Editing a nanobody against a HigA family antidote protein

The target is an addiction module antidote protein of the HigA family from an unclassified Duganella, possibly a single domain of it: MPRHPGEILREEFLAPLGMKPYALSKALHVAPSHINGILTEKRAITADTALRLARCFGGDPQSWLNLQQAYDLKMAAKAA

The starting nanobody, numbered sequentially along its chain, is: QVQLQESGGGLVQPGGSLRLSCAASGDISSFMAMGWYRQAPGHQRELVAVKPNAIDPNYTESVKGRFTISRDNARKMVYLQMNSLKPEDTAVYYCNALIWVFGGGTSEVYRYWGQGTQVTVSS

Predicted complex (target, then binder):
């Protein structure tokens, strides 16, 4: 079962770094509510957010979109 | 395939200062974060400080204001400046590097450790 990208961001990035959601919102230059929506798995990662994440953490922004796409496909298959 | 080498530990009086250094080698072009952990005898290894690639450093509460982490990417070094040292800071200090690998609906964090350097703060 694919994980929502917000779970991955929370558990694989923020937790190991000891970083709080507010600090991430400041680093990405986005509203705290935008980050909160992602971290609570209620908001998808868009291309703009993926670009911001890559600037902050490094890596390819496409990787974030791939994670989101995998999740979206799994959820659509279940709803069908 | 990342190797980390710490140096700069030693014996210091309370209130003193030390600067720890960590030299990185191998494939370090894609480090997501580097940091310092410490372990006192009989205790679990704990985070001291971490510096993500483009984000401000994060510190454990007990060292805020006293310790400063910094990176020199040209020399492939990470440093921990430790000021106002206390006996409770006595521990083996480990350099740590994090690499994120993700795609295809999965992600993984790989951790690399140095051998450790002893810091002893005693009156």
């Amino acid at each position: 079962m694919p994980r929502h990208p917000g779970e991955i961001l929370r558990e694989e990035f923020l937790a190991p770094l000891g970083m709080k959601p507010y600090a991430l919102s400041k680093a990405l230059h986005v509203a705290p509510s935008h980050i909160n929506g992602i971290l609570t798995e209620k908001r998808a990662i868009t291309a703009d957010t993926a670009l911001r994440l890559a600037r902050c953490f490094g890596g390819d922004p496409q990787s974030w979109l791939n994670l989101q796409q995998a999740y979206d496909l799994k959820m659509a298959a279940k709803a069908a | 395939q990342v190797q980390l080498q710490e140096s700069g530990g030693g014996l210091v009086q309370p209130g003193g200062s030390l600067r720890l250094s960590c030299a990185a080698s191998g494939d370090i072009s894609s480090f997501m974060a580097m940091g310092w952990y410490r372990q006192a005898p009989g205790h679990q290894r704990e985070l001291v400080a971490v510096k993500p690639n483009a984000i401000d450093p994060n510190y454990t509460e007990s060292v805020k204001g006293r310790f400063t982490i910094s990176r020199d990417n040209a020399r492939k070094m990470v440093y921990l400046q430790m000021n106002s040292l206390k006996p409770e800071d006595t521990a083996v200090y480990y350099c740590n590097a994090l690499i994120w690998v993700f795609g295809g609906g999965t992600s993984e964090v790989y951790r690399y450790w140095g051998q450790g350097t002893q810091v002893t703060v005693s009156s």

All structures and effects on binding here are computed, not measured, and may be mistaken.

The first mutant changes the nanobody from A to P at position 33 in CDR1 and from S to Y at position 107 in CDR3. The starting design has no reliable pose, so neither old residue has known contacts. Predicted affinity stays about the same, and neither edit is kept. P33 rests on target L17, while Y107 hydrogen-bonds to target R3 and lies against I8 and E12. These contacts do not explain the lack of gain.

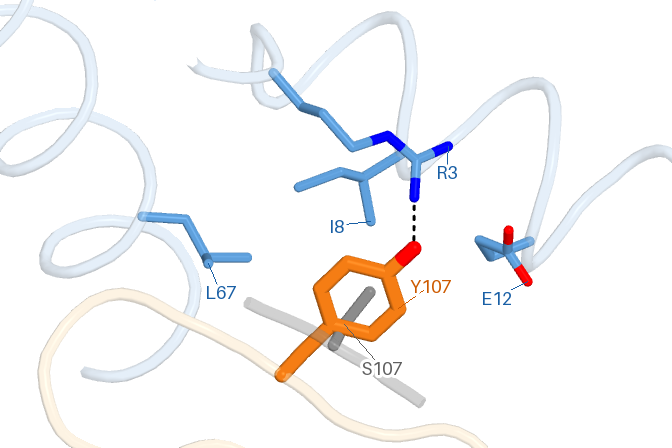
S to Y at position 107, with the old side chain in gray, the new one in orange, and target R3, I8, E12 and L67 in blue. Only one of the repeated predictions is pictured each time, with dashes for its possible hydrogen bonds; only those that persist from model to model count as bonds in the text.

Again from the starting design, a mutant combines two CDR3 edits, L to R at position 98 and F to V at position 102. It comes out ahead in the prediction and becomes the working design. The nanobody now has a defined pose, with R98 against target P16 and V102 against target S63 and L67. The compact valine may fit that helical surface better than a ring, but the credit cannot be divided between the edits.

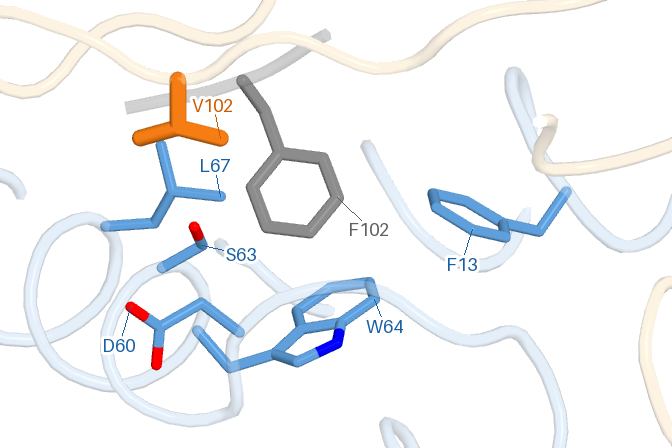
F to V at position 102, with target F13, D60, S63, W64 and L67.

In the working design, S107 sits against target I8 and L67. The edit S to G at position 107 is predicted to destabilize the complex. Glycine only grazes target R3, I8 and L67, and a new salt bridge from nanobody R111 to target E12 does not compensate. Removing the side chain probably costs packing and loosens the loop.

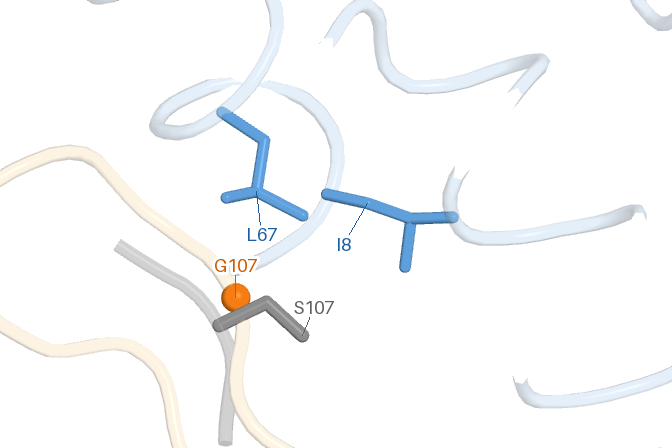
S to G at position 107, with target I8 and L67.

The next edit is M to I at position 32, where the CDR1 methionine leans on target F13. Predicted affinity is essentially unchanged, and methionine stays. Isoleucine touches the same ring, suggesting that either hydrophobic side chain can serve here.

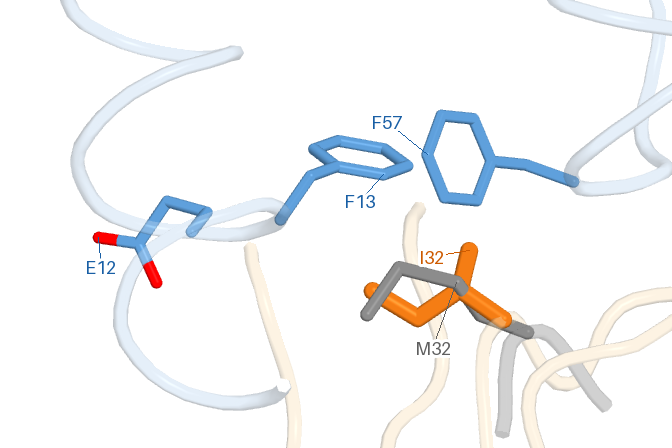
M to I at position 32, with target E12, F13 and F57.

A CDR3 mutant pairs G to A at position 105 with S to T at position 107. The glycine brushes target N66, L67 and A70, and the serine contacts I8 and L67. Predicted affinity decreases, and no dependable pose remains. Each edit adds only a methyl group, but either could crowd the target or alter the loop's shape.

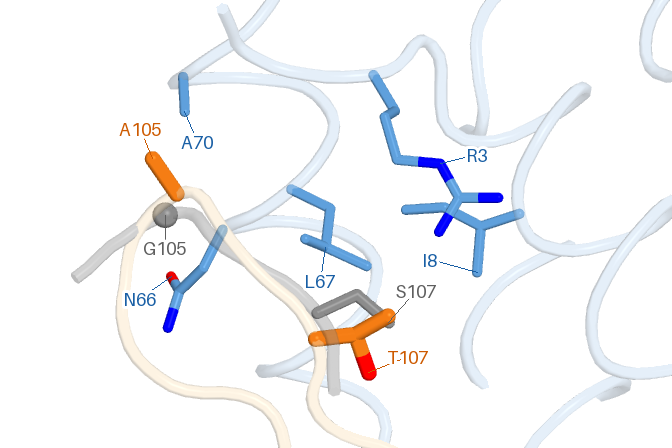
G to A at position 105 and S to T at position 107, with target R3, I8, N66, L67 and A70.

In CDR2, I55 covers a hydrophobic patch formed by target M19, C56 and F57. With I to G at position 55, the design comes out behind in the prediction. Its placement becomes uncertain, perhaps because glycine offers the patch no side chain and makes the loop more flexible.

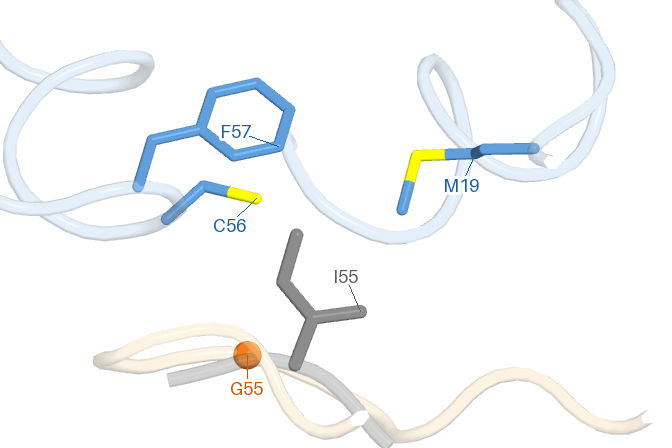
I to G at position 55, with target M19, C56 and F57.

Another mutant carries F to V at position 31 and W to F at position 100. F31 in CDR1 has no consistent contact with the target, whereas W100 in CDR3 nestles among target F13, S63, W64 and L67. The pair is predicted to destabilize the complex, and the pose is no longer reliable. Shrinking the well-connected tryptophan is the more obvious suspect, although F31 could be supporting its own loop.

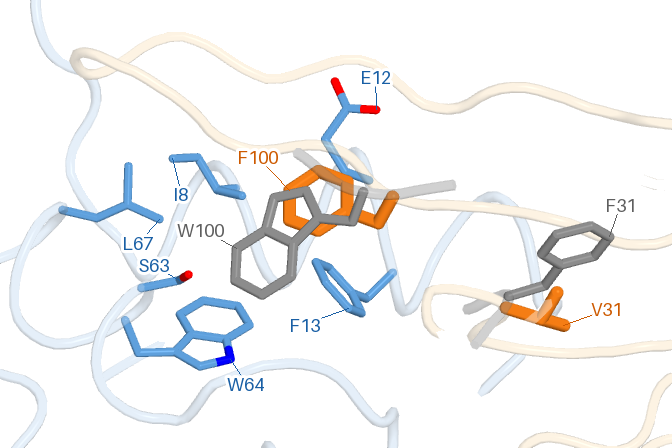
F to V at position 31 and W to F at position 100, with target I8, E12, F13, S63, W64 and L67.

Two CDR2 residues grow together through V to L at position 50 and I to Y at position 55. V50 touches target L17, and I55 lies on M19, C56 and F57. Predicted affinity decreases. L50 still meets L17, while Y55 keeps M19 and C56 but trades F57 for A27. Nanobody N53 also leaves target F57, and target I8 now meets W100 instead of S107. The added bulk may shift the interface, though neither edit can be singled out.

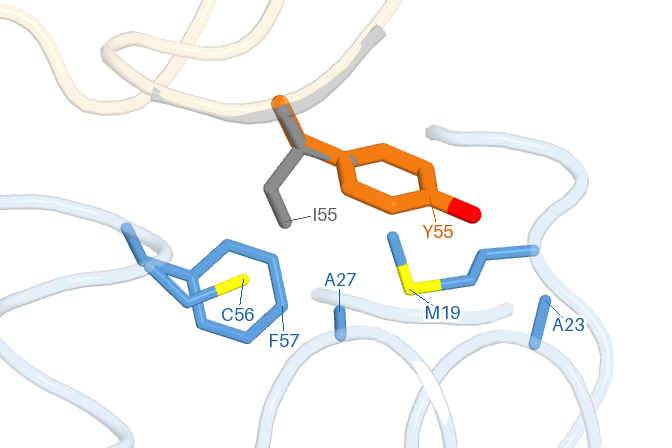
I to Y at position 55, with target M19, A23, A27, C56 and F57.

The same isoleucine, over target M19, C56 and F57, is next changed alone, I to M at position 55. This mutant comes out level in the prediction and is not kept. Methionine preserves those contacts and also reaches target A27, so touching more of this patch apparently brings no benefit in itself.

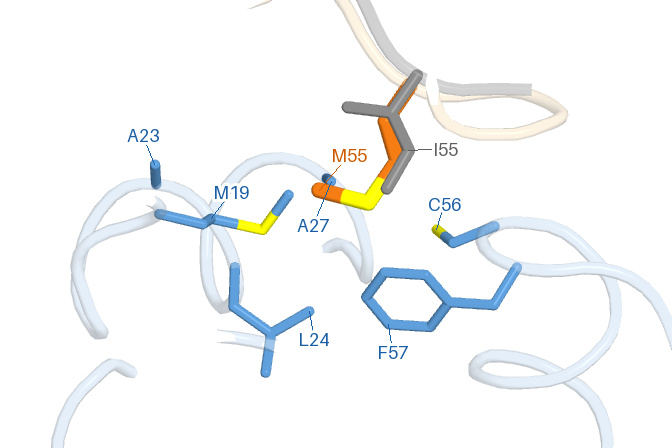
I to M at position 55, with target M19, A23, L24, A27, C56 and F57.

G to L at position 105 puts a large side chain where glycine skims target N66, L67 and A70. The design falls behind in the prediction and cannot be placed with confidence. As with the alanine-containing mutant, the loop may lack room beside this helix, or it may need a backbone shape that favors glycine.

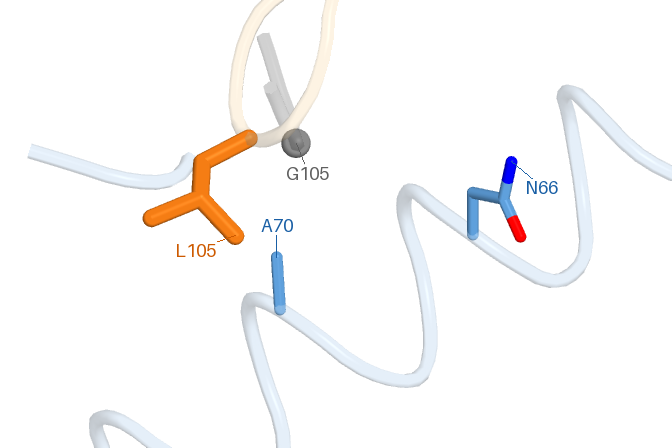
G to L at position 105, with target N66 and A70.

The next mutant joins N to I at position 58 with W to F at position 100. N58 in CDR2 hydrogen-bonds to the backbone of target L17 and G18, and W100 contacts F13, S63, W64 and L67. Predicted affinity decreases. I58 rests on target M19 but has no polar group to make those bonds, and F100 exchanges S63 for I8. Nanobody S107 loses target I8, while R111 forms a salt bridge with target E12. The missing hydrogen bonds, the smaller ring or both could be responsible.

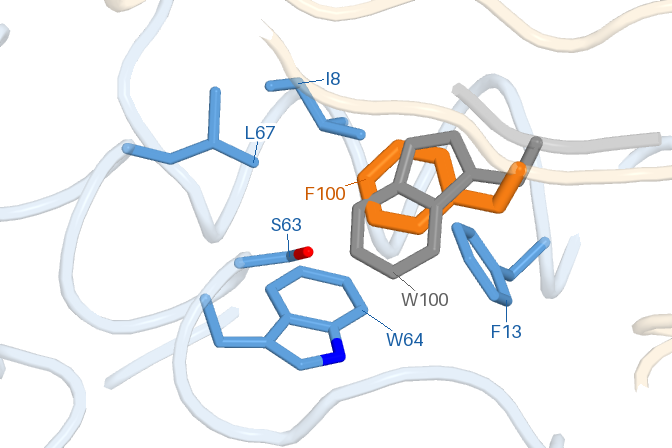
W to F at position 100, with target I8, F13, S63, W64 and L67.

R98 lies against target P16. Changing R to W at position 98 is predicted to destabilize the complex, leaving no trustworthy pose. A broad, rigid ring may fit poorly where a flexible, charged side chain can bend toward solvent.

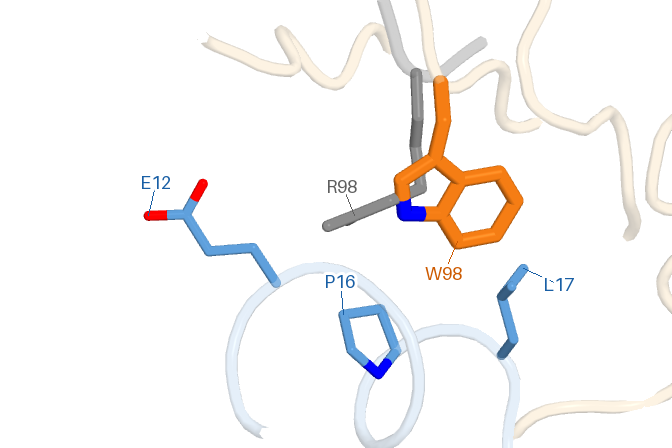
R to W at position 98, with target E12, P16 and L17.

With S to R at position 107, a long, charged residue replaces the serine next to target I8 and L67. This mutant comes out behind in the prediction, and its pose is uncertain. A positive charge is probably unwelcome beside these hydrophobic residues and the nearby target R3.

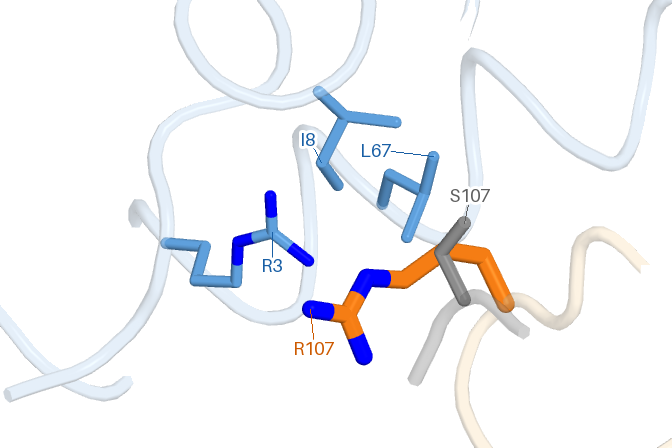
S to R at position 107, with target R3, I8 and L67.

A further CDR2 mutant combines P to Q at position 52 and A to D at position 54. P52 touches target L17, while A54 sits against target C56 and shares a backbone hydrogen bond with it. Predicted affinity decreases sharply, and the pose is lost. Removing proline may relax the turn, and aspartate may bring a charge into a snug spot, but the two effects cannot be separated.

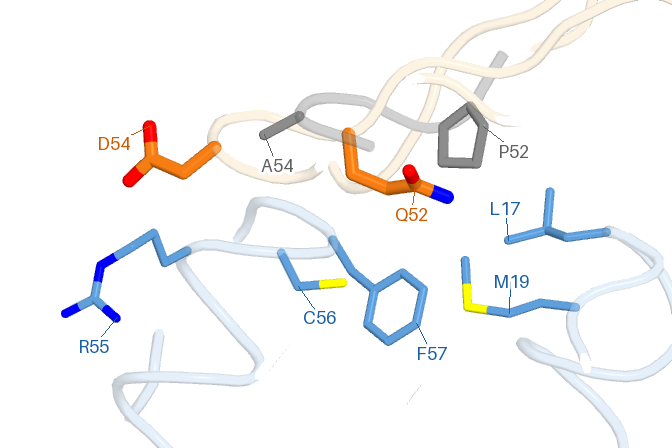
P to Q at position 52 and A to D at position 54, with target L17, M19, R55, C56 and F57.

V102 contacts target S63 and L67, and V to I at position 102 lengthens it by one carbon. The edit is predicted to destabilize the complex. Isoleucine keeps both contacts, but nanobody S107 comes away from L67, suggesting that even this much extra bulk displaces the loop.

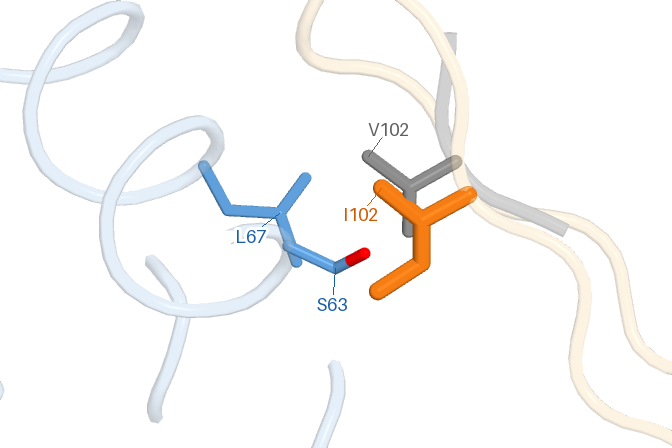
V to I at position 102, with target S63 and L67.

I to A at position 55 trims the side chain covering target M19, C56 and F57 to a methyl group. Predicted affinity increases, and this mutant becomes the working design. A55 only lightly touches target M19, A27 and C56. Elsewhere, nanobody A33 gains contact with target L17 and R98 leaves target P16. Alanine may let the nanobody settle more comfortably than the larger residues do, without the looseness of glycine.

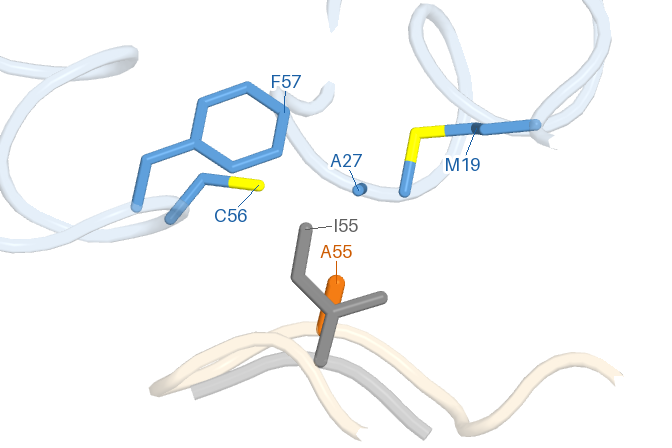
I to A at position 55, with target M19, A27, C56 and F57.

On this background, S to F at position 107 replaces the serine that still meets target I8 and L67. The mutant comes out far ahead in the prediction and is the new working design. F107 lies against target I8, E12 and F13. Backbone hydrogen bonds now link nanobody S30 to target G59 and nanobody M32 to target F57, and N53 bonds to the backbone of target R55. Some packing is lost, between nanobody N53, A54 and W100 and target F57, C56 and L67, respectively.

The ring probably fills a hydrophobic site that glycine, serine and threonine cannot cover and arginine does not suit. The similar tyrosine brings no gain in the first mutant, but there it accompanies P33 and lacks the edits kept since, so its hydroxyl cannot be blamed.

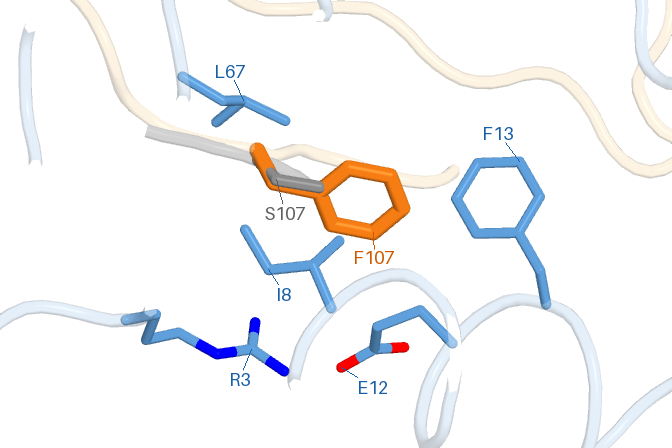
S to F at position 107, with target R3, I8, E12, F13 and L67.

The following mutant places a ring where valine touches target L17, with V to F at position 50. Predicted affinity decreases steeply. F50 still contacts L17, but nanobody M32 no longer does. The ring likely crowds a shared site, which would also fit the result for the mutant containing L50.

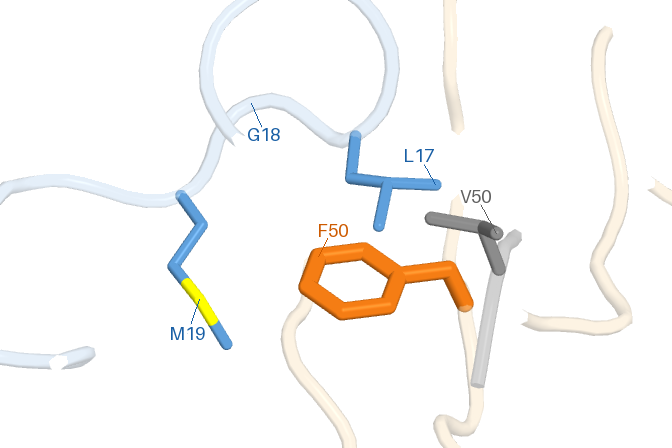
V to F at position 50, with target L17, G18 and M19.

W to F at position 100 is now made alone. In the working design, W100 contacts target F13, G58, G59, S63 and W64 and hydrogen-bonds to the backbone of F57. The edit is predicted to destabilize the complex greatly. F100 keeps F13 and W64 but shifts toward I8 and L67, and it lacks tryptophan's ring NH for hydrogen bonding. Nanobody S30 and M32 lose their backbone bonds, and M32 leaves target F57. New contacts from nanobody A54 to target C56, and from F107 to target R3 and L67, do not make up the difference. Tryptophan appears to anchor the surrounding interface, consistent with both earlier F100 mutants.

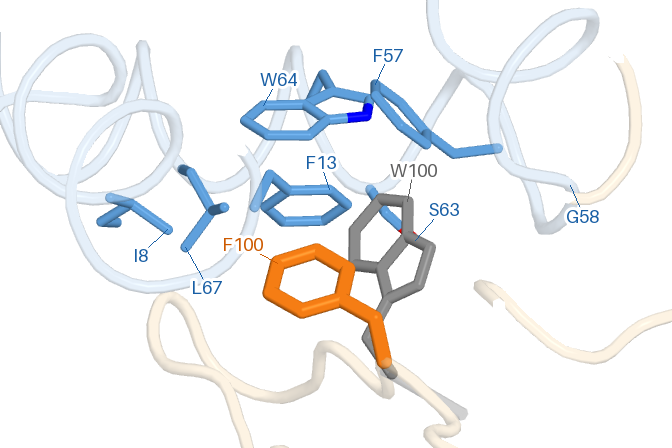
W to F at position 100, with target I8, F13, F57, G58, S63, W64 and L67.

The best design carries L to R at position 98, F to V at position 102, I to A at position 55 and S to F at position 107. It has a confidently modelled interface and comes out far ahead of the start in the prediction.

Its sequence is: QVQLQESGGGLVQPGGSLRLSCAASGDISSFMAMGWYRQAPGHQRELVAVKPNAADPNYTESVKGRFTISRDNARKMVYLQMNSLKPEDTAVYYCNARIWVVGGGTFEVYRYWGQGTQVTVSS

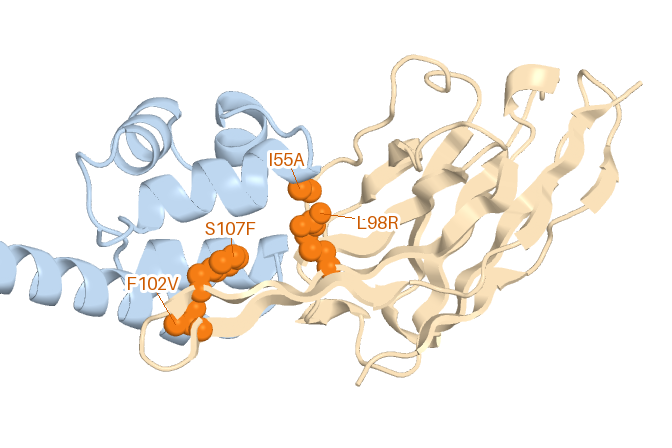
The whole final complex, with the target in pale blue, the nanobody in pale orange and the side chains that differ from the start as orange spheres.

For this target, the predictions favor two aromatic anchors in CDR3: phenylalanine at 107 against target I8, E12 and F13, and tryptophan at 100 between target F13, W64 and the F57 to G59 stretch. They favor modest hydrophobic residues around these, with M32, A33 and V50 sharing target L17, P52 on target F57, and V102 on target S63 and L67. Nanobody S30, M32, N53 and A54 hydrogen-bond along the target backbone from R55 to G59, and N58 does so at L17 and G18.

The predictions also prefer alanine at 55, glycine at 105 and arginine over tryptophan at 98, although none is a main contact in the final model. They argue against extra bulk at 50, 102 and 105, glycine at 55 or 107, arginine at 107, phenylalanine at 100, and glutamine at 52 combined with aspartate at 54.